Engineer: What surface does this nanobody cover on its target, an ArsR/SmtB family metalloregulator transcription factor from Actinomycetota?

The target sequence is: MAQALKLSKSPKELTSLAEQYKALGDETRLRLMMAVSSSEGSEACVCELTPETGLAQSTVSHHLKLLVDSGLLSRTQRGKWAYYALTAAAKKLLK

The starting binder is: QVQLVESGGGVVQPGRSLRLSCAASGFTSSFYVMGWYRQAPGKQRELVAYIVTFFGTTRYADSVKGRFTISRDNSKNTMYLQMNSLKPEDTAVYYCARTYFNRRTAPYWGQGTQVTVSS

Predicted starting complex, target first:
């Protein structure tokens, strides 16, 4: 049976869930989620993430913004650098 | 039951090769950063090479670039360090580590394997 039989959610919850699945439908963004999850304290700054991707920092920041906007990452500014961590929603969805 | 077991160390002449292995067991995630570190007597432990499984990237200390190659066999959950053109300066205890992605600290280290390069 398909998972759809368990979807008794409000229209707003369905919109949020769809946005989260769209954000995760990209291999780079999935890899970034894994990097954040496996970092000390379960958080990482863009400066730590970028060198491992082979992408420009602006491109990595764009991907991170999409993950934040979808509610899968939280962003905290600490001095010069922004730090990203998995939200409760992300932990639940990726279980 | 988390274990990292290094093997392949020994005594060799300069210019020769060794292959180190690191067998990992008891870890619940296949997404990780693994690395080789080395420590000579009286010196700080230093990074030699690392591999990030979920990006496929490898990185090397400048002192070993072009001579050492890190690799991984996913089917055996084993990481390797191929060390070619060995120099006396490479003499150290070599440690396998599974590290955090951002590499500030390692949650687990192996026991180390001695590599001695001398004539």
């Amino acid at each position: 049976m398909a998972q759809a039989l368990k979807l008794s959610k409000s229209p707003k919850e369905l919109t949020s869930l769809a946005e989260q699945y769209k954000a995760l439908g990209d291999e780079t963004r999935l890899r970034l989620m894994m990097a954040v999850s496996s970092s000390e304290g379960s958080e990482a700054c863009v400066c730590e993430l970028t060198p491992e991707t082979g992408l420009a920092q602006s491109t990595v920041s764009h991907h991170l913004k999409l993950l934040v906007d979808s509610g899968l990452l939280s962003r905290t500014q600490r001095g010069k650098w922004a730090y990203y961590a998995l939200t409760a929603a992300a932990k639940k969805l990726l279980k | 039951q988390v274990q990292l077991v290094e093997s392949g160390g020994g005594v060799v002449q300069p210019g020769r090769s060794l292959r180190l292995s690191c067998a990992a067991s008891g870890f619940t995630s296949s997404f990780y950063v693994m690395g080789w570190y080395r420590q000579a007597p009286g010196k700080q432990r230093e990074l030699v090479a690392y591999i990030v499984t979920f990006f496929g990237t490898t990185r090397y200390a400048d002192s070993v670039k072009g001579r050492f190659t890190i690799s991984r066999d996913n089917s055996k959950n084993t990481m390797y360090l191929q060390m070619n053109s060995l120099k006396p300066e490479d003499t150290a205890v070599y440690y396998c580590a599974r590290t955090y992605f951002n590499r500030r600290t390692a949650p687990y280290w192996g026991q180390g394997t001695q590599v001695t390069v001398s004539s």

Analyst: It covers a mostly helical patch and an adjoining loop, where hydrophobic side chains lie beside several glutamates. All structures and binding outcomes here are computed predictions, not measurements.

Engineer: Take the best design so far as the parent sequence each time. What does V52S/T105G do?

Analyst: Binder V52 in CDR2 grazes target E52, and T105 in CDR3 rests against target E40. The predicted effect is positive, so both changes are kept. S52 still only grazes E52, G105 has no stable contact, and binder F54 gains packing against target S38. Neither change can be credited alone.

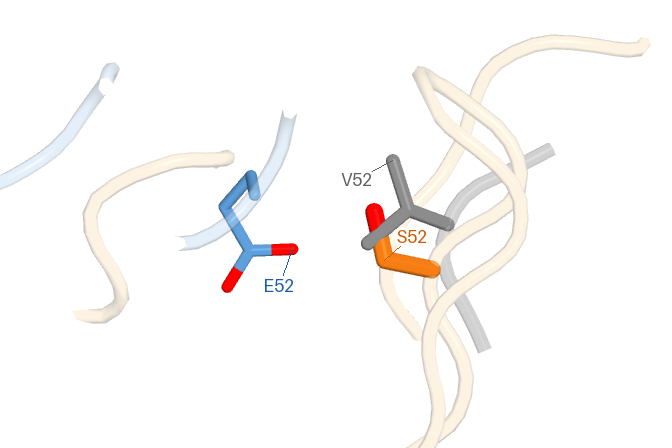
V52S beside target E52, with the old side chain gray, the new one orange and the target blue. The close-ups each come from a single predicted structure, whose polar contacts are dashed; the text goes by what most predictions agree on, which may be fewer bonds.

Engineer: And F101K/R104V in CDR3?

Analyst: F101 packs against target A35, S38, L49 and E52 and shares a backbone hydrogen bond with S38. R104 touches target E40 and forms a salt bridge with E48. Predicted binding is reduced. The binder sits differently, with K101 taking over the E48 bridge and V104 making no steady contact. The replacement charge pair probably cannot repay the lost packing.

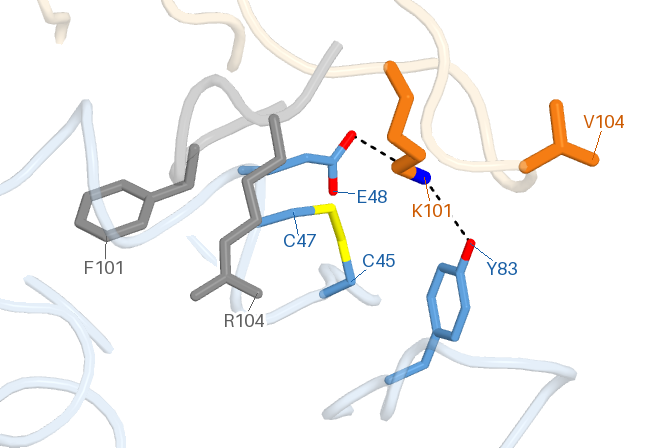
F101K/R104V with target C45, C47, E48 and Y83, the old binder superposed on the new pose.

Engineer: What about Y50F in CDR2?

Analyst: Y50 hydrogen-bonds to target E52. The change is predicted to be strongly deleterious, and no reliable binding mode emerges. Phenylalanine lacks only the hydroxyl, which suggests that this group's bond to the glutamate helps anchor the binder.

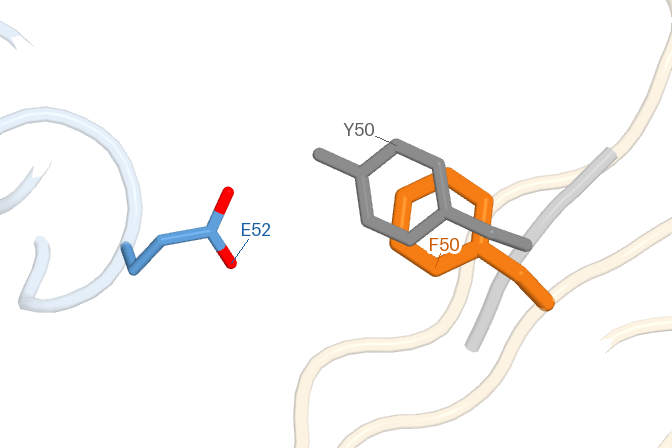
Y50F beside target E52.

Engineer: How does F55L/R104K fare?

Analyst: F55 in CDR2 lies against target R31, L32, E52 and T53, while R104 touches target E40 and pairs with E48. This design is far inferior by the score and cannot be placed with confidence. Leucine offers less surface than a ring, and lysine fewer hydrogen-bonding options than arginine, so either could be responsible.

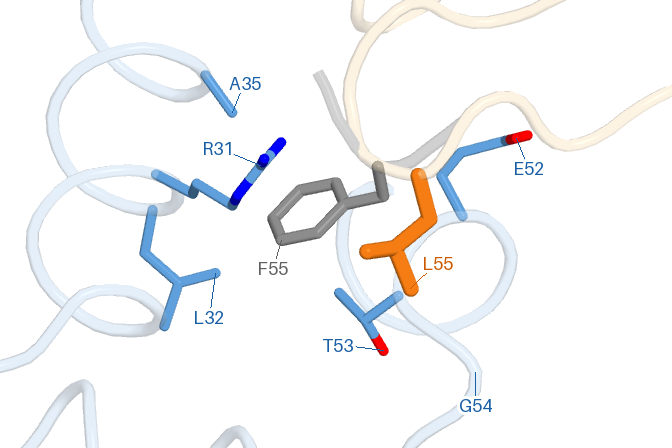
F55L among target R31, L32, A35, E52, T53 and G54.

Engineer: What happens with F31Y/S52V?

Analyst: F31 in CDR1 rests on target M34, and S52 brushes target E52. The predicted effect is negative. Y31 keeps M34 and adds a backbone hydrogen bond with target S38, while V52 still brushes E52. Binder F55 trades target L32 for A35, binder R103 gains a bridge to E52, and binder T57 loses its packing there. These mixed shifts single out no cause.

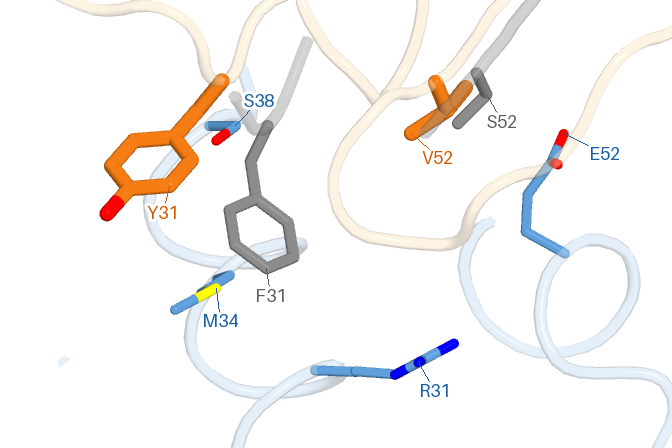
F31Y/S52V with target R31, M34, S38 and E52.

Engineer: And F31M/F54N?

Analyst: Both rings touch target M34. F54 also covers target A35 and S38 and makes a backbone hydrogen bond with R31. Predicted binding is greatly reduced, leaving no dependable pose. Small, polar asparagine seems poorly suited to this hydrophobic patch, though F31M may contribute.

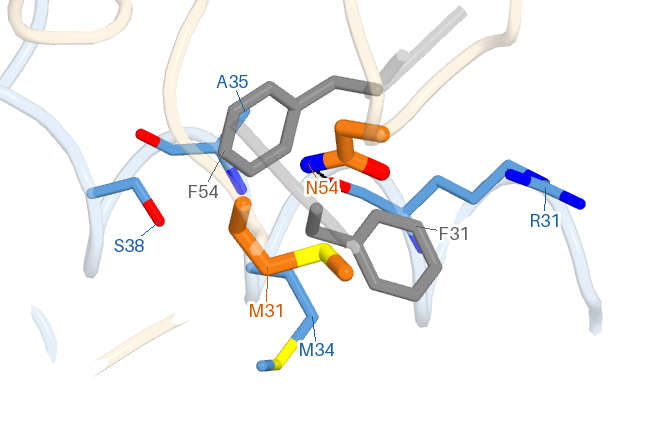
F31M/F54N with target R31, M34, A35 and S38.

Engineer: What does F31S/F55L do?

Analyst: F31 contacts target M34, and F55 spans target R31, L32, E52 and T53. The predicted effect is strongly negative, and the binder's placement is uncertain. Both designs containing F55L fare badly, which points toward a need for that ring, but neither isolates it.

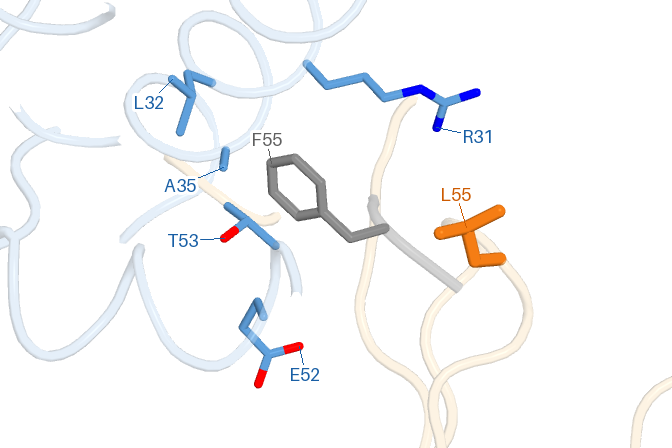
F55L with target R31, L32, A35, E52 and T53, the variant superposed on the earlier design's pose.

Engineer: What about T58I in CDR2?

Analyst: T58 has no lasting contact with the target. The change is predicted to be beneficial and joins the parent sequence. I58 has no such contact either, but its neighbor T57 gains a hydrogen bond to the backbone of target E52. The benefit may come indirectly, through loop positioning.

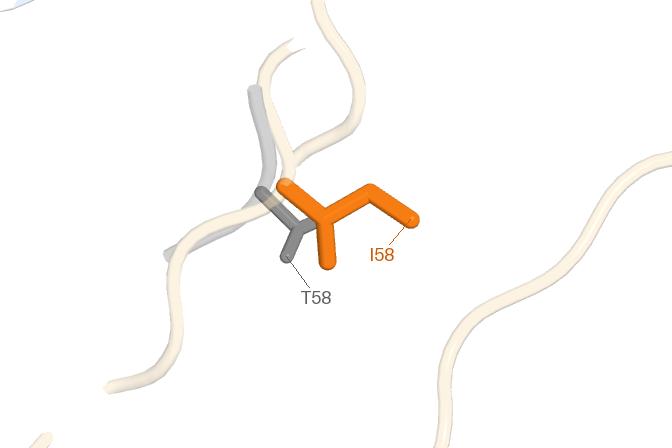
T58I, with no target residue near enough to draw.

Engineer: And next door, T57I?

Analyst: T57 packs against target E52 and hydrogen-bonds to its side chain and backbone. By the score, this design is far inferior. I57 packs against target E52 and T53 without those bonds. Binder T53 also loses its backbone bond to target R31, although binder R104 gains a bridge to target E43. In this background, the gains apparently fail to offset the lost bonds.

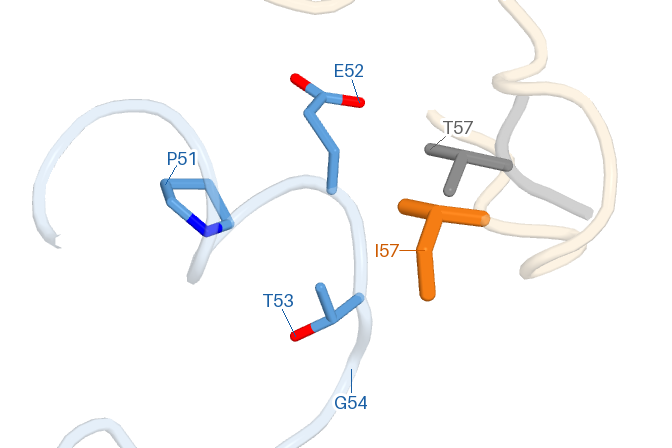
T57I with target P51, E52, T53 and G54.

Engineer: How does V33I in CDR1 fare?

Analyst: V33 makes no steady target contact. Predicted binding is reduced. I33 makes none either, while binder R104 gains a bridge to target E43 and binder F101 loses packing against target S38. The contacts do not clearly explain the result.

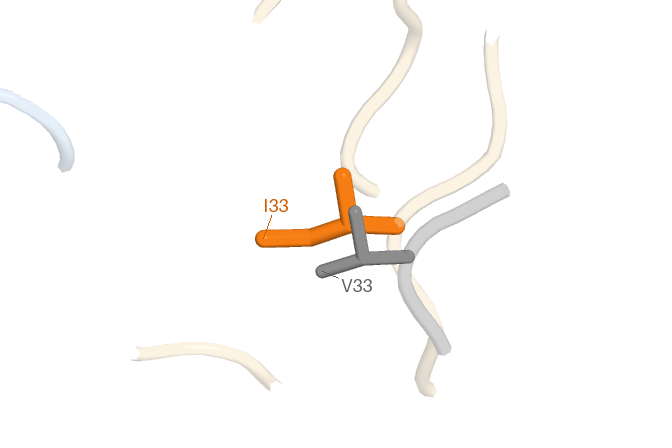
V33I, with no target residue close enough to show.

Engineer: What happens with T53I/F55R?

Analyst: Binder T53 has a backbone hydrogen bond to target R31, and F55 covers target R31, L32, E52 and T53. The pair is predicted to be strongly deleterious. I53 keeps its bond, but R55 engages only target T53, by packing and a bond to its backbone. Binder F54 shifts from target M34 and S38 toward R31 and E52, and E52 bonds to binder S52 instead of Y50. Losing the ring plausibly unsettles CDR2, though T53I may share the blame.

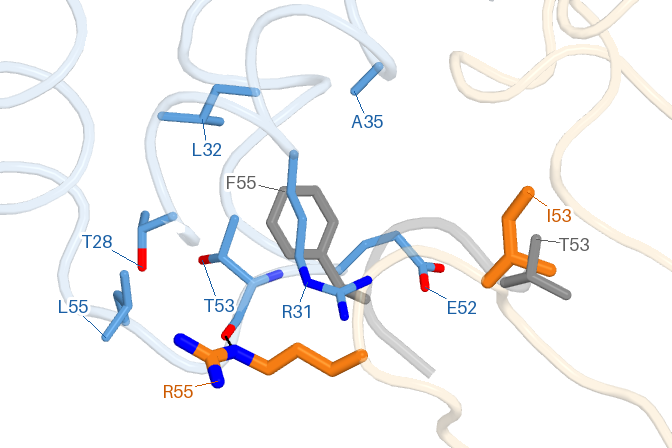
T53I/F55R with target T28, R31, L32, A35, E52, T53 and L55.

Engineer: And S29L/T57I?

Analyst: S29 in CDR1 has no stable target contact, while T57 packs against and hydrogen-bonds to target E52. Predicted binding is improved, and both changes carry forward. L29 makes no steady contact, and I57 lies against target E52 and T53. Binder Y50 gains packing against E52, S52 a hydrogen bond to it, and N102 a backbone bond to target S39. Binder F31 and F101 lose packing against target M34 and S38 respectively, and binder T53 loses its bond to target R31. Since T57I alone is strongly deleterious in the predictions, S29L makes the difference here, perhaps by altering how the loops settle.

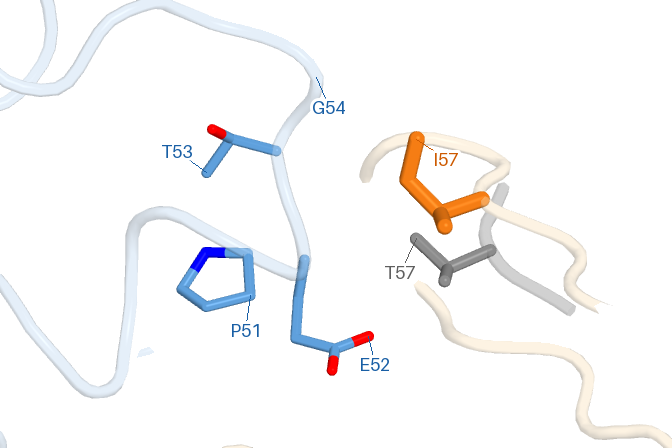
T57I beside target P51, E52, T53 and G54.

Engineer: What does F31Y do alone?

Analyst: F31 now only skims target M34 and S38. Predicted binding is essentially unchanged, and the parent sequence stays. Y31 skims the same residues, so its hydroxyl seems to add little.

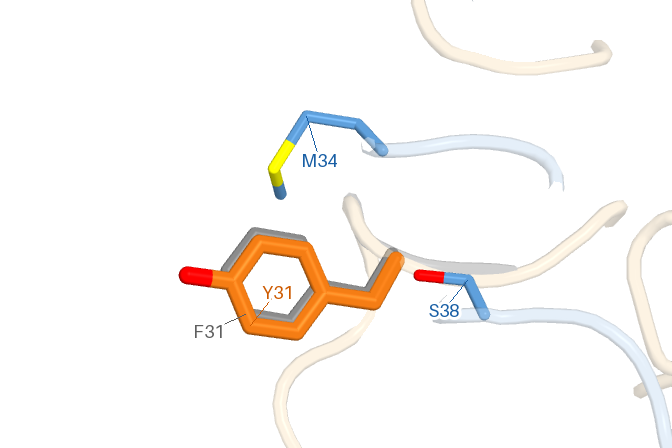
F31Y beside target M34 and S38.

Engineer: How about F101M?

Analyst: F101 sits against target A35, L49 and E52, with a backbone bond to S38. The predicted effect is strongly negative. M101 keeps that bond and touches A35, S38 and E52, but not L49. Binder Y50 loses its hold on E52 and I57 its contact with target T53, though binder F31 gains a backbone bond to S38. A rigid ring probably fills this site and supports neighboring contacts better than flexible methionine.

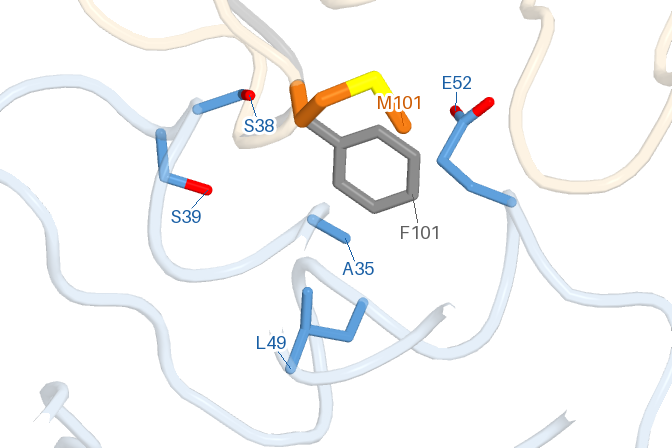
F101M with target A35, S38, S39, L49 and E52.

Engineer: And V33I on the current parent sequence?

Analyst: V33 now lightly touches target E52. This design is superior by the score and becomes the parent sequence. I33 packs against E52. With S29L/T57I present, the extra carbon can apparently reach a surface that was previously too distant.

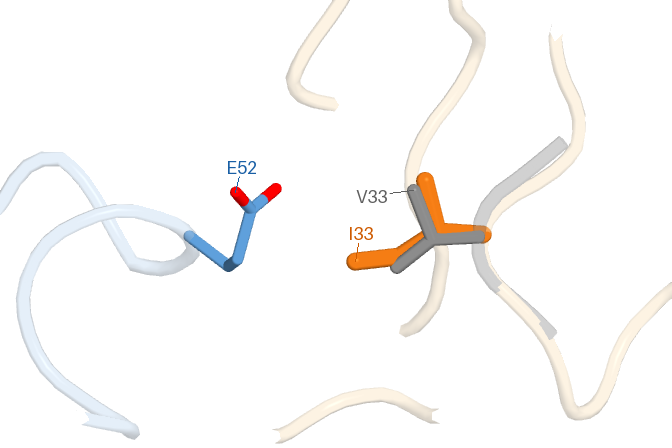
V33I beside target E52.

Engineer: What does F54Y/R104Y do?

Analyst: F54 covers target M34, A35 and S38 and has a backbone bond to R31. R104 packs against target E40 and E43 and forms salt bridges with E43 and E48. Predicted binding is sharply reduced, with no trustworthy pose. The hydroxyl on Y54 may fit poorly, and Y104 lacks the charge to pair with glutamates, but these effects cannot be separated.

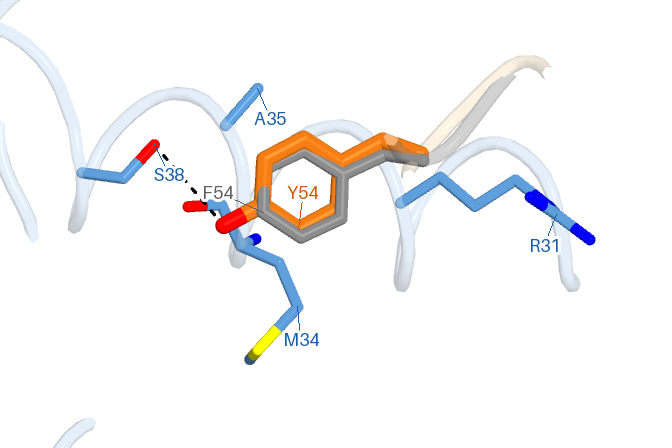
F54Y with target R31, M34, A35 and S38.

Engineer: What about I57H?

Analyst: I57 rests against target E52 and T53. The change is predicted to be highly deleterious. H57 only grazes E52, and binder Y50 loses its bond and packing there, although binder F31 and F101 gain backbone bonds with target S38. The flat, polar ring probably disturbs the fit around E52.

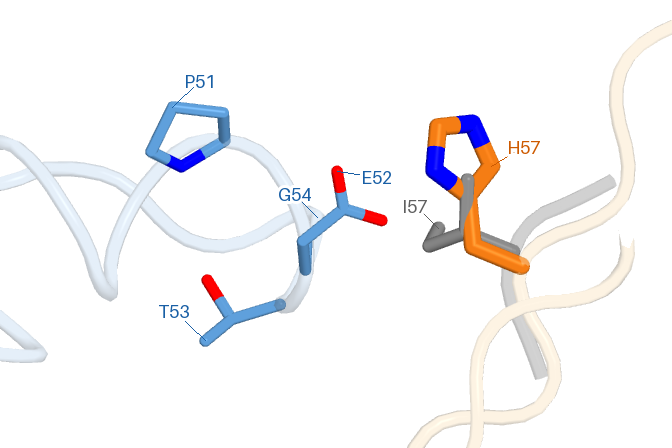
I57H with target P51, E52, T53 and G54.

Engineer: And T99S in CDR3?

Analyst: T99 has no persistent target contact. The change is predicted to be neutral and is not kept. S99 has none either, and binder F101 gains a backbone bond with target S38 without evident benefit.

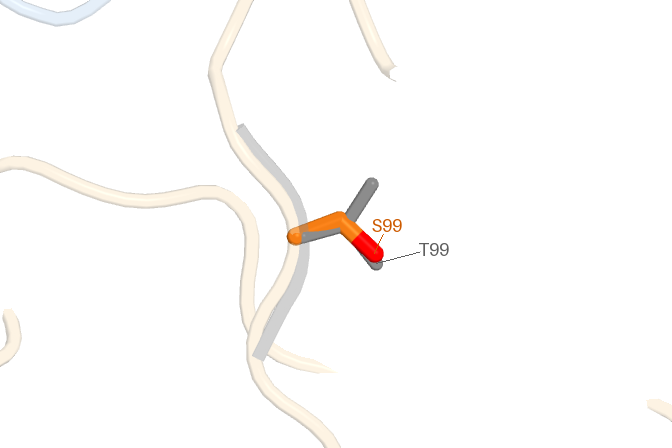
T99S, with no target residue near enough to draw.

Engineer: Which design is best overall?

Analyst: The one carrying S29L/V33I/V52S/T57I/T58I/T105G. It is far superior to the start by the score, and its interface is predicted with confidence.

Its sequence is: QVQLVESGGGVVQPGRSLRLSCAASGFTLSFYIMGWYRQAPGKQRELVAYISTFFGIIRYADSVKGRFTISRDNSKNTMYLQMNSLKPEDTAVYYCARTYFNRRGAPYWGQGTQVTVSS

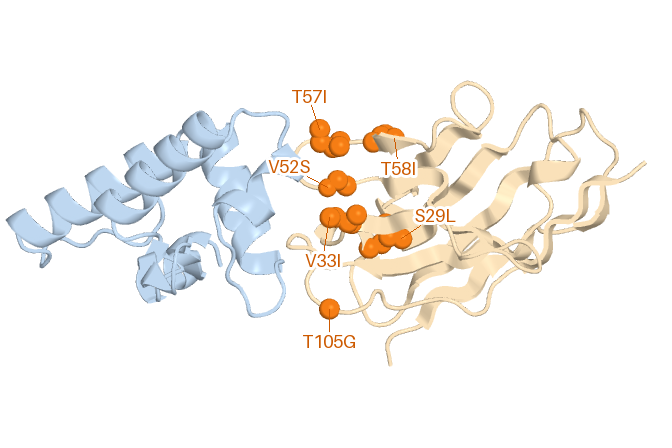
The final complex, with the target pale blue, the binder pale orange and side chains that differ from the start as orange spheres.

Engineer: So what does this target want from a binder?

Analyst: The predictions favor phenylalanines at binder positions 54, 55 and 101, covering the helical surface around target L32, M34, A35 and L49. Only F101 is tested alone. They also favor surrounding target E52 with hydrogen bonds from binder Y50 and S52, a salt bridge from R103, and packing from I33 and I57. Along the target's loop, binder Y100 packs, N102 bonds to the backbone, and positively charged R104 pairs with target E43 and nearby E48.

The predictions disfavor removing the Y50 hydroxyl, replacing those three rings or placing histidine at binder position 57. Every design replacing R104 also scores worse, though always alongside another change. Finally, isoleucines at binder positions 33 and 57 depend on context: I57 is favored only together with L29, and I33 only once both are present.